Fitting a minibinder to a toxin-activating lysine-acyltransferase

The surface covered by this binder brings together the target's N-terminal tail and the helix after it, a largely nonpolar helical patch, and a later stretch of helix and loop. The target is a toxin-activating lysine-acyltransferase from Ascidiaceihabitans sp., possibly one domain of it, and the 88-residue minibinder meets it mainly through helices 2 and 4. Every structure and outcome here is computed, and none is measured.

Target: MGTNKTDVPTSEEFTSTLGKASWLLAQSALHKNMPVSWIEPNIMAPLMFKQLRVFTRGNQPLAFLTWGYVSFAVSERLKHPDYQIALTDWRSGPDVAVVECVSPFVDGEQFKINFLKEVEQAKAARI

Starting design: MEEEIRKIIEDIANNAQNNPEALYEKLDTLDKLIPKASKEDREKLLKVQDEIFKKALEKAMKSDDPDRDENIHIIMGARMMVRILLQQ

Co-folded model of the target and the binder:
Amino acid sequence: MGTNKTDVPTSEEFTSTLGKASWLLAQSALHKNMPVSWIEPNIMAPLMFKQLRVFTRGNQPLAFLTWGYVSFAVSERLKHPDYQIALTDWRSGPDVAVVECVSPFVDGEQFKINFLKEVEQAKAARI
Amino acid sequence: MEEEIRKIIEDIANNAQNNPEALYEKLDTLDKLIPKASKEDREKLLKVQDEIFKKALEKAMKSDDPDRDENIHIIMGARMMVRILLQQ
Repeated sequence: MGTNKTDVPTSEEFTSTLGKASWLLAQSALHKNMPVSWIEPNIMAPLMFKQLRVFTRGNQPLAFLTWGYVSFAVSERLKHPDYQIALTDWRSGPDVAVVECVSPFVDGEQFKINFLKEVEQAKAARI
Repeated sequence: MEEEIRKIIEDIANNAQNNPEALYEKLDTLDKLIPKASKEDREKLLKVQDEIFKKALEKAMKSDDPDRDENIHIIMGARMMVRILLQQ
């Protein structure tokens, strides 16, 4: 029997991960002054979809990113920095797109590169 | 239009814990219908959905279901997603 029982994080997984993401937002000069209402569509929604990953060293959160499974049309809209992702954009198609990458202590580009490499490796293993 | 949207919200609030996969399909349906509603209807629906989810959460909190806390979590997540759709 397949063992993945739900597409939704448990309550403890949700609140723990939200705490780590919120702490990282507070350390980010770009994000620390965002209204709390920004967190709902941009952090809580992808977290409910299991589309948020925290990178750690030991128990220390260092960065997080969110991603969507998107259509081509959504991927094009996401290239515009002012575009606010809609709830249904997160699962609009088959393509992986990084939406937020919050990395207040180190260069976030390497986390994006490593994440996208893992996605491509996982795709190859399934074919 | 408002009534059609309300019925889907009631279905989500009462059944999200039973089939989380179906939740996303119902949210897609709402996403197509909500833009057809006026701003005034969307504001009314925000109040209506608060009442609908309050009743669903009250029922879930009184349950002896061994999954009670997880059911409450899923219902609260569904409420958040419906609110996002009504406000975007």

Each variant is built on the best design so far and compared with it, and its substitutions are kept only if it ranks higher. Substitutions are always in the binder, and target residues are identified as such.

1. Problem: What happens with D31K in helix 2 and H73F and I75S in helix 4? Solution: The variant ranks far lower, and its position on the target is uncertain. In the starting design, D31 hydrogen-bonds to target T88, H73 hydrogen-bonds to the backbone of target P9, and I75 has no consistent partner. Reversing a charge, removing a hydrogen-bond donor or weakening the binder's own packing could each contribute.

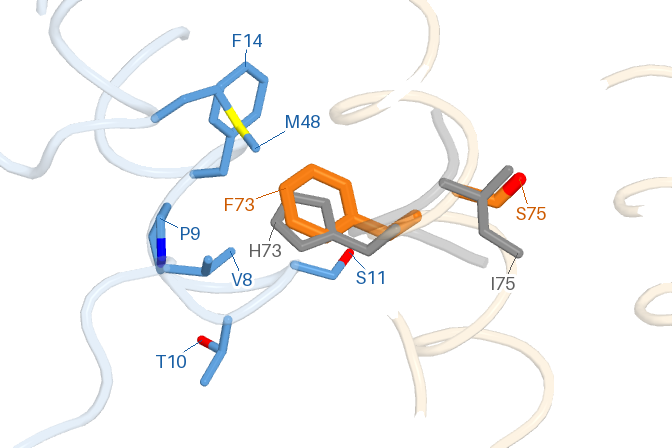
H73F and I75S near target P9, T10, S11 and F14, with old side chains in gray, new ones in orange and target residues in blue. Here and below, any dashes link polar atoms that lie close in one sampled model; the text counts only contacts that most of the models share.

2. Problem: How does the binder respond to two tyrosines, D31Y and H73Y? Solution: It is predicted to bind much more weakly, with no reliable bound arrangement. H73 normally nestles against target T10, S11 and F14, while D31 sits close against target T88. Tyrosine is larger than either, so crowding is possible at one site or both.

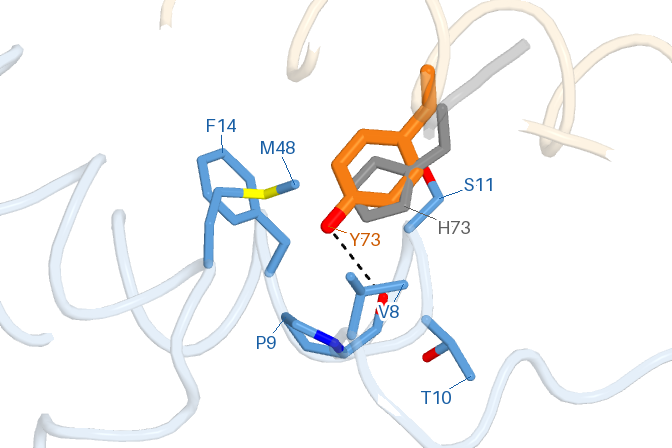
H73Y beside target P9, T10, S11, F14 and M48.

3. Problem: What do Y24E and D31E do to helix 2? Solution: The pair is strongly disfavored by the calculation, which cannot settle on a complex. Y24E removes a ring that lies against target F49 and R91. D31E keeps its charge but adds a carbon, which might misalign the hydrogen bond to target T88.

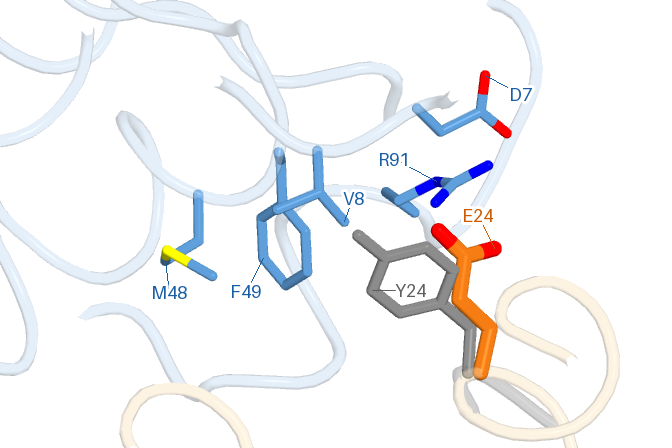
Y24E, overlaid on the earlier design's pose, near target D7, F49 and R91.

4. Problem: How does helix 2 fare with Y24D and D28N? Solution: The ranking is about unchanged, so the starting design stays. D24 gives up the ring's contact with target F49 but forms a salt bridge with target R91, plausibly an even trade. N28 only grazes target T88, as D28 did, and binder P20 now meets target N4.

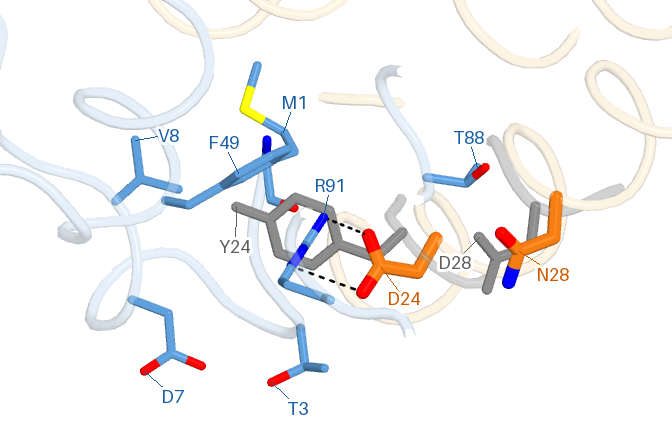
Y24D and D28N with target F49, T88 and R91.

5. Problem: What comes of combining Y24K with E70Y and M80G in helix 4? Solution: The combination is computed to be highly unfavorable and has no dependable placement. Lysine could repel target R91, and tyrosine may disturb the hydrogen bond from binder E70 to the backbone of target S11. Glycine removes the methionine side chain that covers target E40, M44 and A45, and it also tends to destabilize helices.

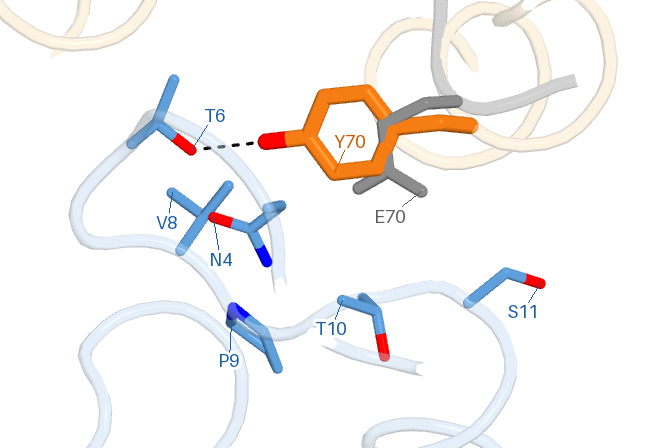
E70Y near target V8, P9, T10 and S11.

6. Problem: What is the effect of the neighboring substitutions H73S and I74L? Solution: The variant ranks lower. The short serine loses the hydrogen bond to target P9 and the contact with target F14, while binder E70 lets go of target T10 and S11. L74 reaches target K5 and V8, and binder R83 gains a salt bridge with target E40, but these gains apparently fall short.

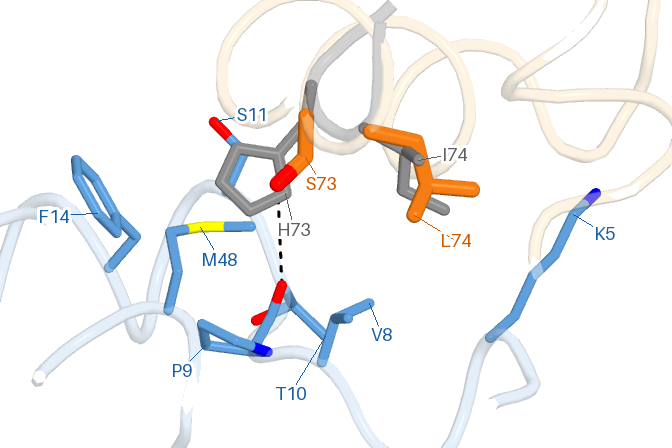
H73S and I74L among target K5, V8, P9, S11 and F14.

7. Problem: How do two phenylalanines, Y24F and H73F, compare with the original rings? Solution: They rank about level and are not kept. F24 retains target F49 and R91 and adds V8. F73 loses the backbone hydrogen bond but rests against target P9, T10, S11, F14 and M48, so broader nonpolar contact may compensate. H73F by itself therefore seems unlikely to explain variant 1.

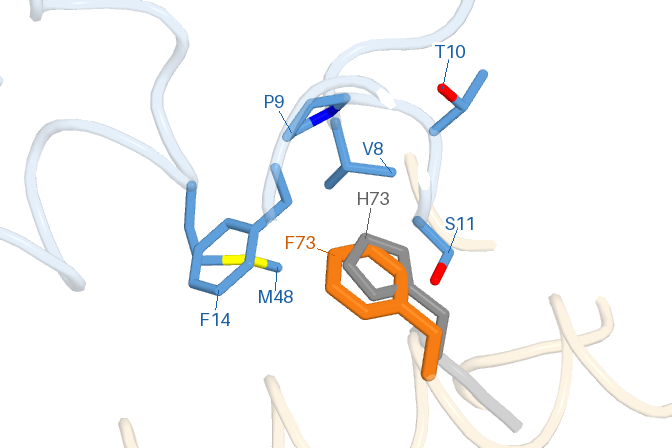
H73F with target P9, T10, S11, F14 and M48.

8. Problem: What follows from E70V, H73Y and, at the binder's C terminus, Q88E? Solution: Binding is predicted to be far weaker, and the docking is unclear. Valine has no side-chain acceptor for the backbone of target S11. Glutamate cannot donate a hydrogen bond as glutamine can, which may matter where binder Q88 meets the backbone of target L87. H73Y has now appeared in two steep drops, though never alone.

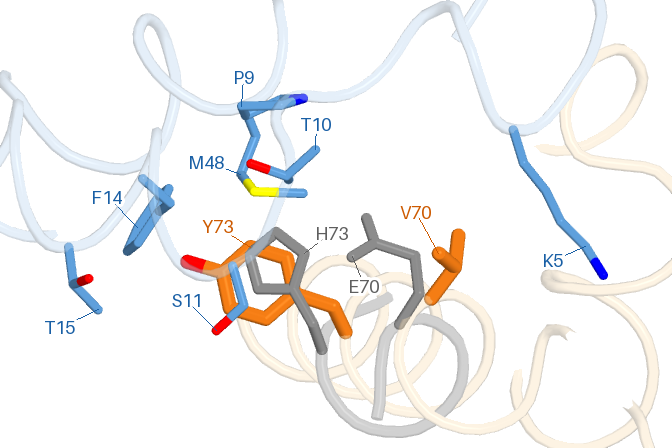
H73Y and E70V beside target P9, T10, S11 and F14.

9. Problem: Where do P20D and D31N, both in helix 2, leave the design? Solution: They are disfavored by the calculation. D20 gains a hydrogen bond to target T6 and touches target V8, and N31 preserves the hydrogen bond to target T88. However, binder Y24 loses target R91 and binder M81 loses target F49, suggesting that the new hold on the tail costs packing elsewhere.

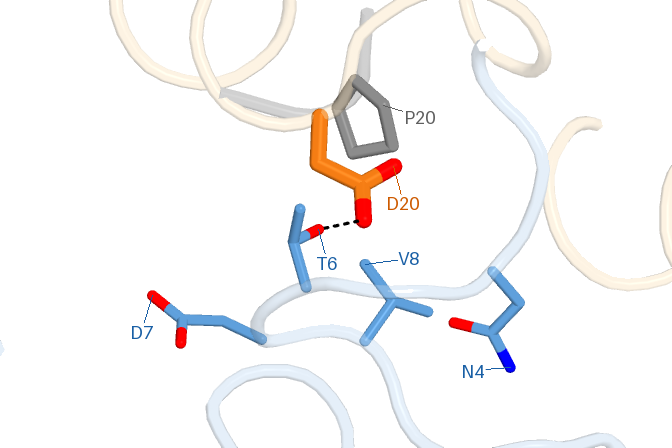
P20D next to target N4, T6, D7 and V8.

10. Problem: What does Y24D do when paired with M80Y? Solution: This variant ranks much lower, with no trustworthy model of the complex. Y24D was tolerated in variant 4, so suspicion falls on M80Y, although it is not isolated. A rigid ring may fit against target E40, M44 and A45 less easily than a flexible methionine.

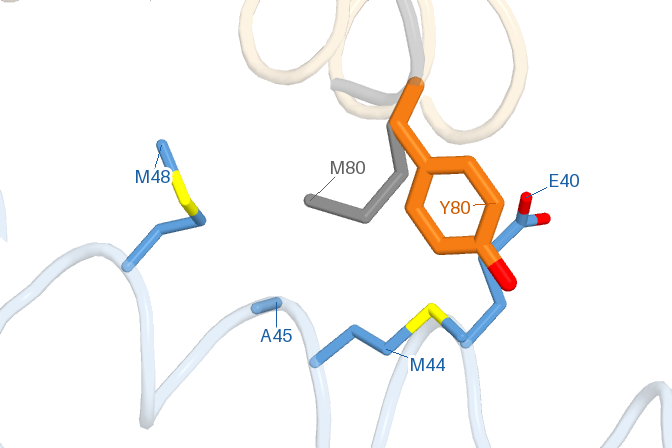
M80Y, overlaid on the earlier design's pose, near target E40, M44, A45 and M48.

11. Problem: How are the chemically conservative substitutions D31E and M81I received? Solution: They are computed to be very unfavorable, leaving the binding mode unresolved. M81 extends into the nonpolar patch of target M48, F49 and L87, where isoleucine, shorter and branched near the backbone, may fit poorly. D31E, shared with variant 3, is also a candidate.

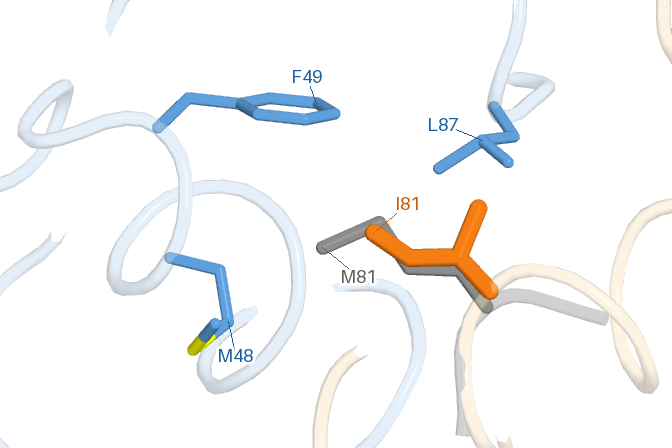
M81I facing target M48, F49 and L87.

12. Problem: What changes with E70K and I74T, a turn apart in helix 4? Solution: The binder is predicted to bind far more weakly and cannot be placed with confidence. Lysine cannot accept a hydrogen bond from the backbone of target S11 as glutamate can. I74 only brushes target V8, so E70K looks the likelier cause, though threonine could also weaken the helix.

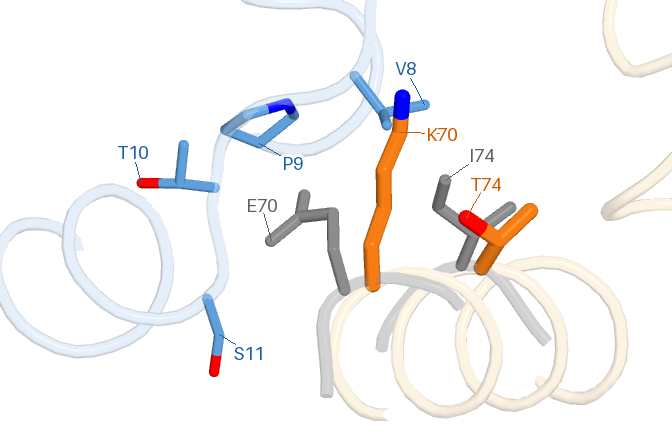
E70K and I74T alongside target V8, P9, T10 and S11.

13. Problem: What results from two smaller side chains, D31S and H73V? Solution: The design ranks lower. S31 hardly reaches target T88 and loses the hydrogen bond, while V73 keeps target S11 and F14 but gives up P9 and T10. Binder N71 and I74 pick up target K5, seemingly too little to offset those losses.

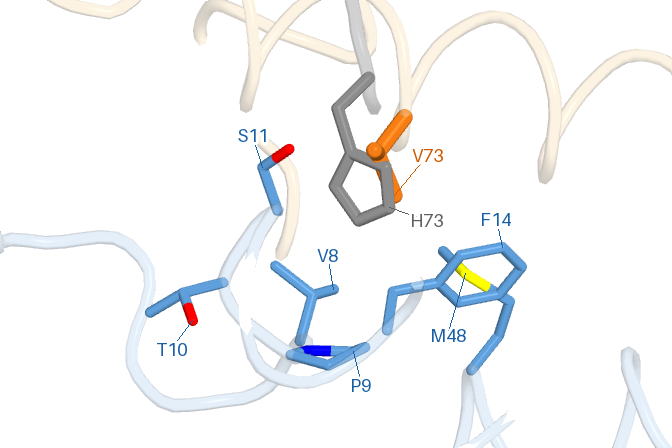
H73V near target P9, T10, S11 and F14.

14. Problem: How does helix 4 respond to I74Y and M81L? Solution: The pair is disfavored by the calculation. Y74 makes fuller contact with target V8. L81 keeps target L87 and trades M48 and F49 for A45, while binder M80 takes up target M48. Losing the contact with target F49 may be the cost, but neither substitution is isolated.

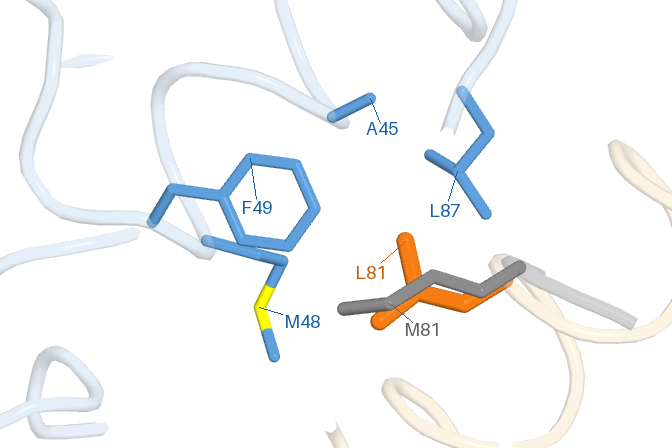
M81L with target A45, M48, F49 and L87.

15. Problem: What happens when E21S in helix 2 joins H73F and M81L? Solution: The variant is predicted to bind more tightly and becomes the best design so far, with all three carried forward. Serine removes a negative charge near target D7, probably easing repulsion. F73 again extends to target M48, and this time L81 holds target F49 as well as A45 and L87. Binder Y24 gains hydrogen bonds to the backbone of target D7 and M48, and binder P20 meets target V8. H73F and M81L brought no gain in earlier combinations, so the benefit may come from E21S or from the three together.

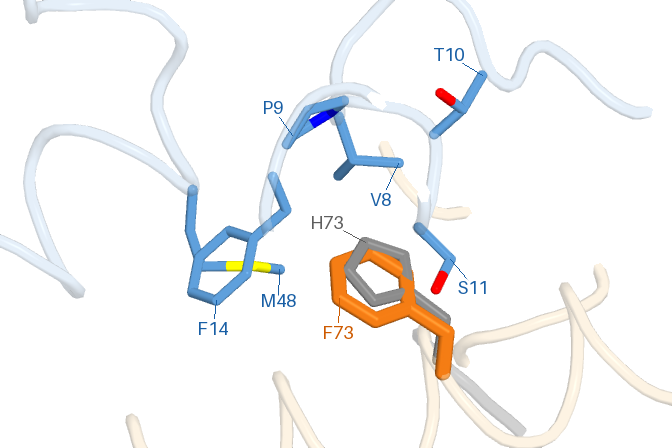
H73F amid target P9, T10, S11, F14 and M48.

16. Problem: What do Y24F and D28S do in this new background? Solution: They are favored by the calculation, and both enter the best design so far. F24 loses the tyrosine's hydrogen bonds but keeps target F49 and R91 and adds T88. S28 skims target T88 much as D28 did. Binder L27 now leans on target L87, while binder F73 loses target P9. Helix 2 may be seating more closely, though the credit cannot be divided.

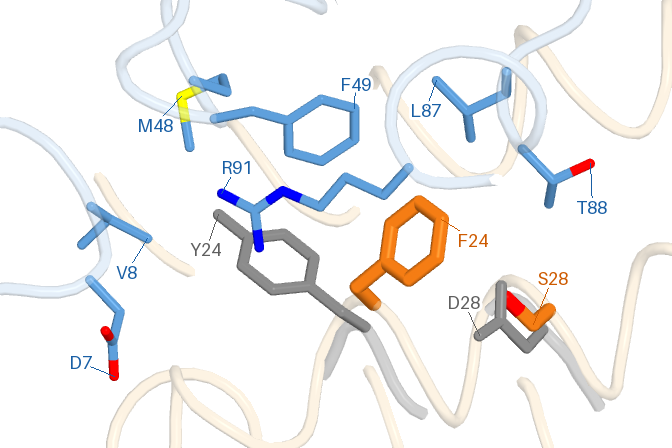
Y24F and D28S near target F49, L87, T88 and R91.

17. Problem: How does the design fare with F24H, E70D and M80F? Solution: It ranks far lower. H24 loses target T88, and the shorter D70 no longer holds target T10 or S11, forfeiting the backbone hydrogen bond. F80 adds target F14, A45 and M48 to the methionine's E40 and M44. The lost anchor at 70 is a plausible cause, but the ring at 80 could also be straining the fit, since more contact need not mean better contact.

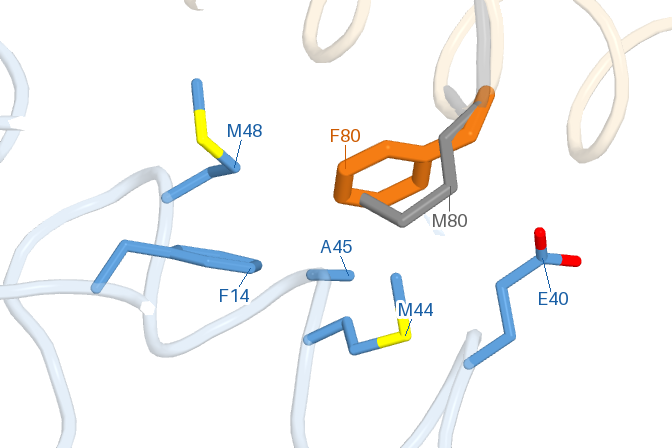
M80F among target F14, E40, M44, A45 and M48.

18. Problem: What is the effect of K7E and Q17H in helix 1, with P35S in helix 2? Solution: The set is computed to be favorable, and all three pass into the best design so far. None of these positions had a lasting target contact, and binder E7 and S35 still have none. H17 makes a backbone hydrogen bond with target K5, to which binder N71 also becomes hydrogen-bonded. This may steady the target's tail, and replacing proline may help helix 2, but the contacts give only a partial explanation.

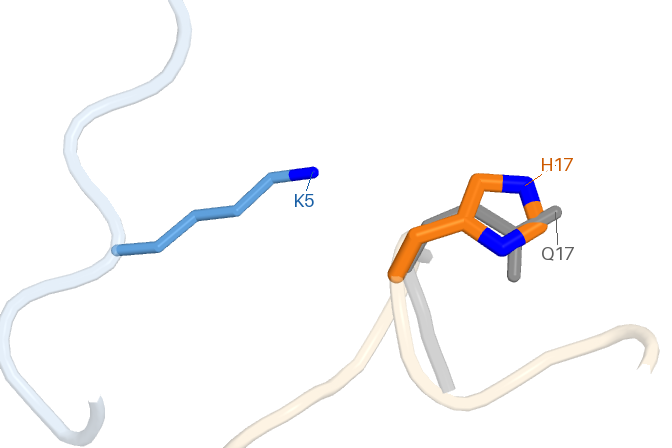
Q17H beside target K5.

19. Problem: What comes of S28K in helix 2 with I84M and L85I in helix 4? Solution: The variant is predicted to bind more weakly and is set aside. K28 only skirts target T88 and R91. M84 adds target A45 to E40, P41 and L87, and I85 still touches target L87. Yet binder L27 loses target L87, and the hydrogen bonds from binder D31 to target T88 and from binder Q88 to target L87 disappear, suggesting a disturbed fit along this edge.

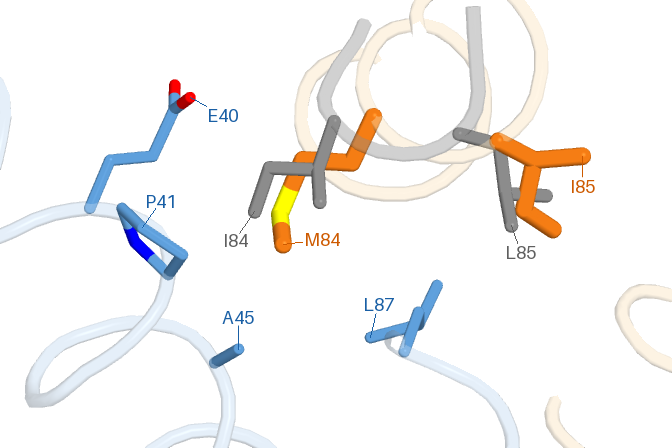
I84M and L85I with target E40, P41, A45 and L87.

The best design overall is variant 18, which ranks far higher than the start and has a confidently predicted interface. It carries K7E, Q17H, E21S, Y24F, D28S, P35S, H73F and M81L.

Final design: MEEEIREIIEDIANNAHNNPSALFEKLSTLDKLISKASKEDREKLLKVQDEIFKKALEKAMKSDDPDRDENIFIIMGARMLVRILLQQ

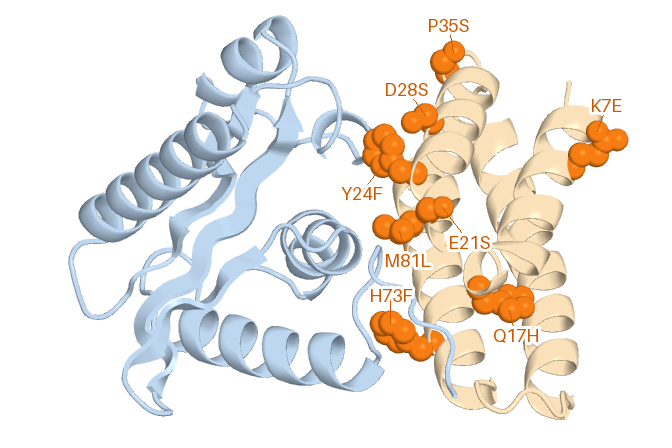
The whole final complex, with the target in pale blue, the binder in pale orange and side chains that differ from the start as orange spheres.

What does this target want from a binder? The predictions favor a nonpolar center supplied by helix 4: phenylalanine at 73 against target F14 and M48, methionine at 80 against target E40 and M44, and leucine at 81 against target A45, F49 and L87. Binder L27, I84 and L85 surround target L87. At 24 they favor a ring against target F49 and R91, although aspartate was tolerated once.

Around that center, the predictions favor well-placed polar groups: binder E70 for the backbone of target S11, D31 for target T88, and Q88 for the backbone of target L87. Binder H17 and N71 hydrogen-bond with target K5, while P20 and I74 rest against the same tail. A small, neutral residue at 21 appears to suit the neighboring target D7.

The calculations argue against replacing binder D31, E70 or M80, since every variant that did so ranked lower, even with the charge preserved. They also discourage serine, valine or tyrosine at 73 and isoleucine at 81. All of these substitutions were made alongside others, so each preference is an inference from combinations.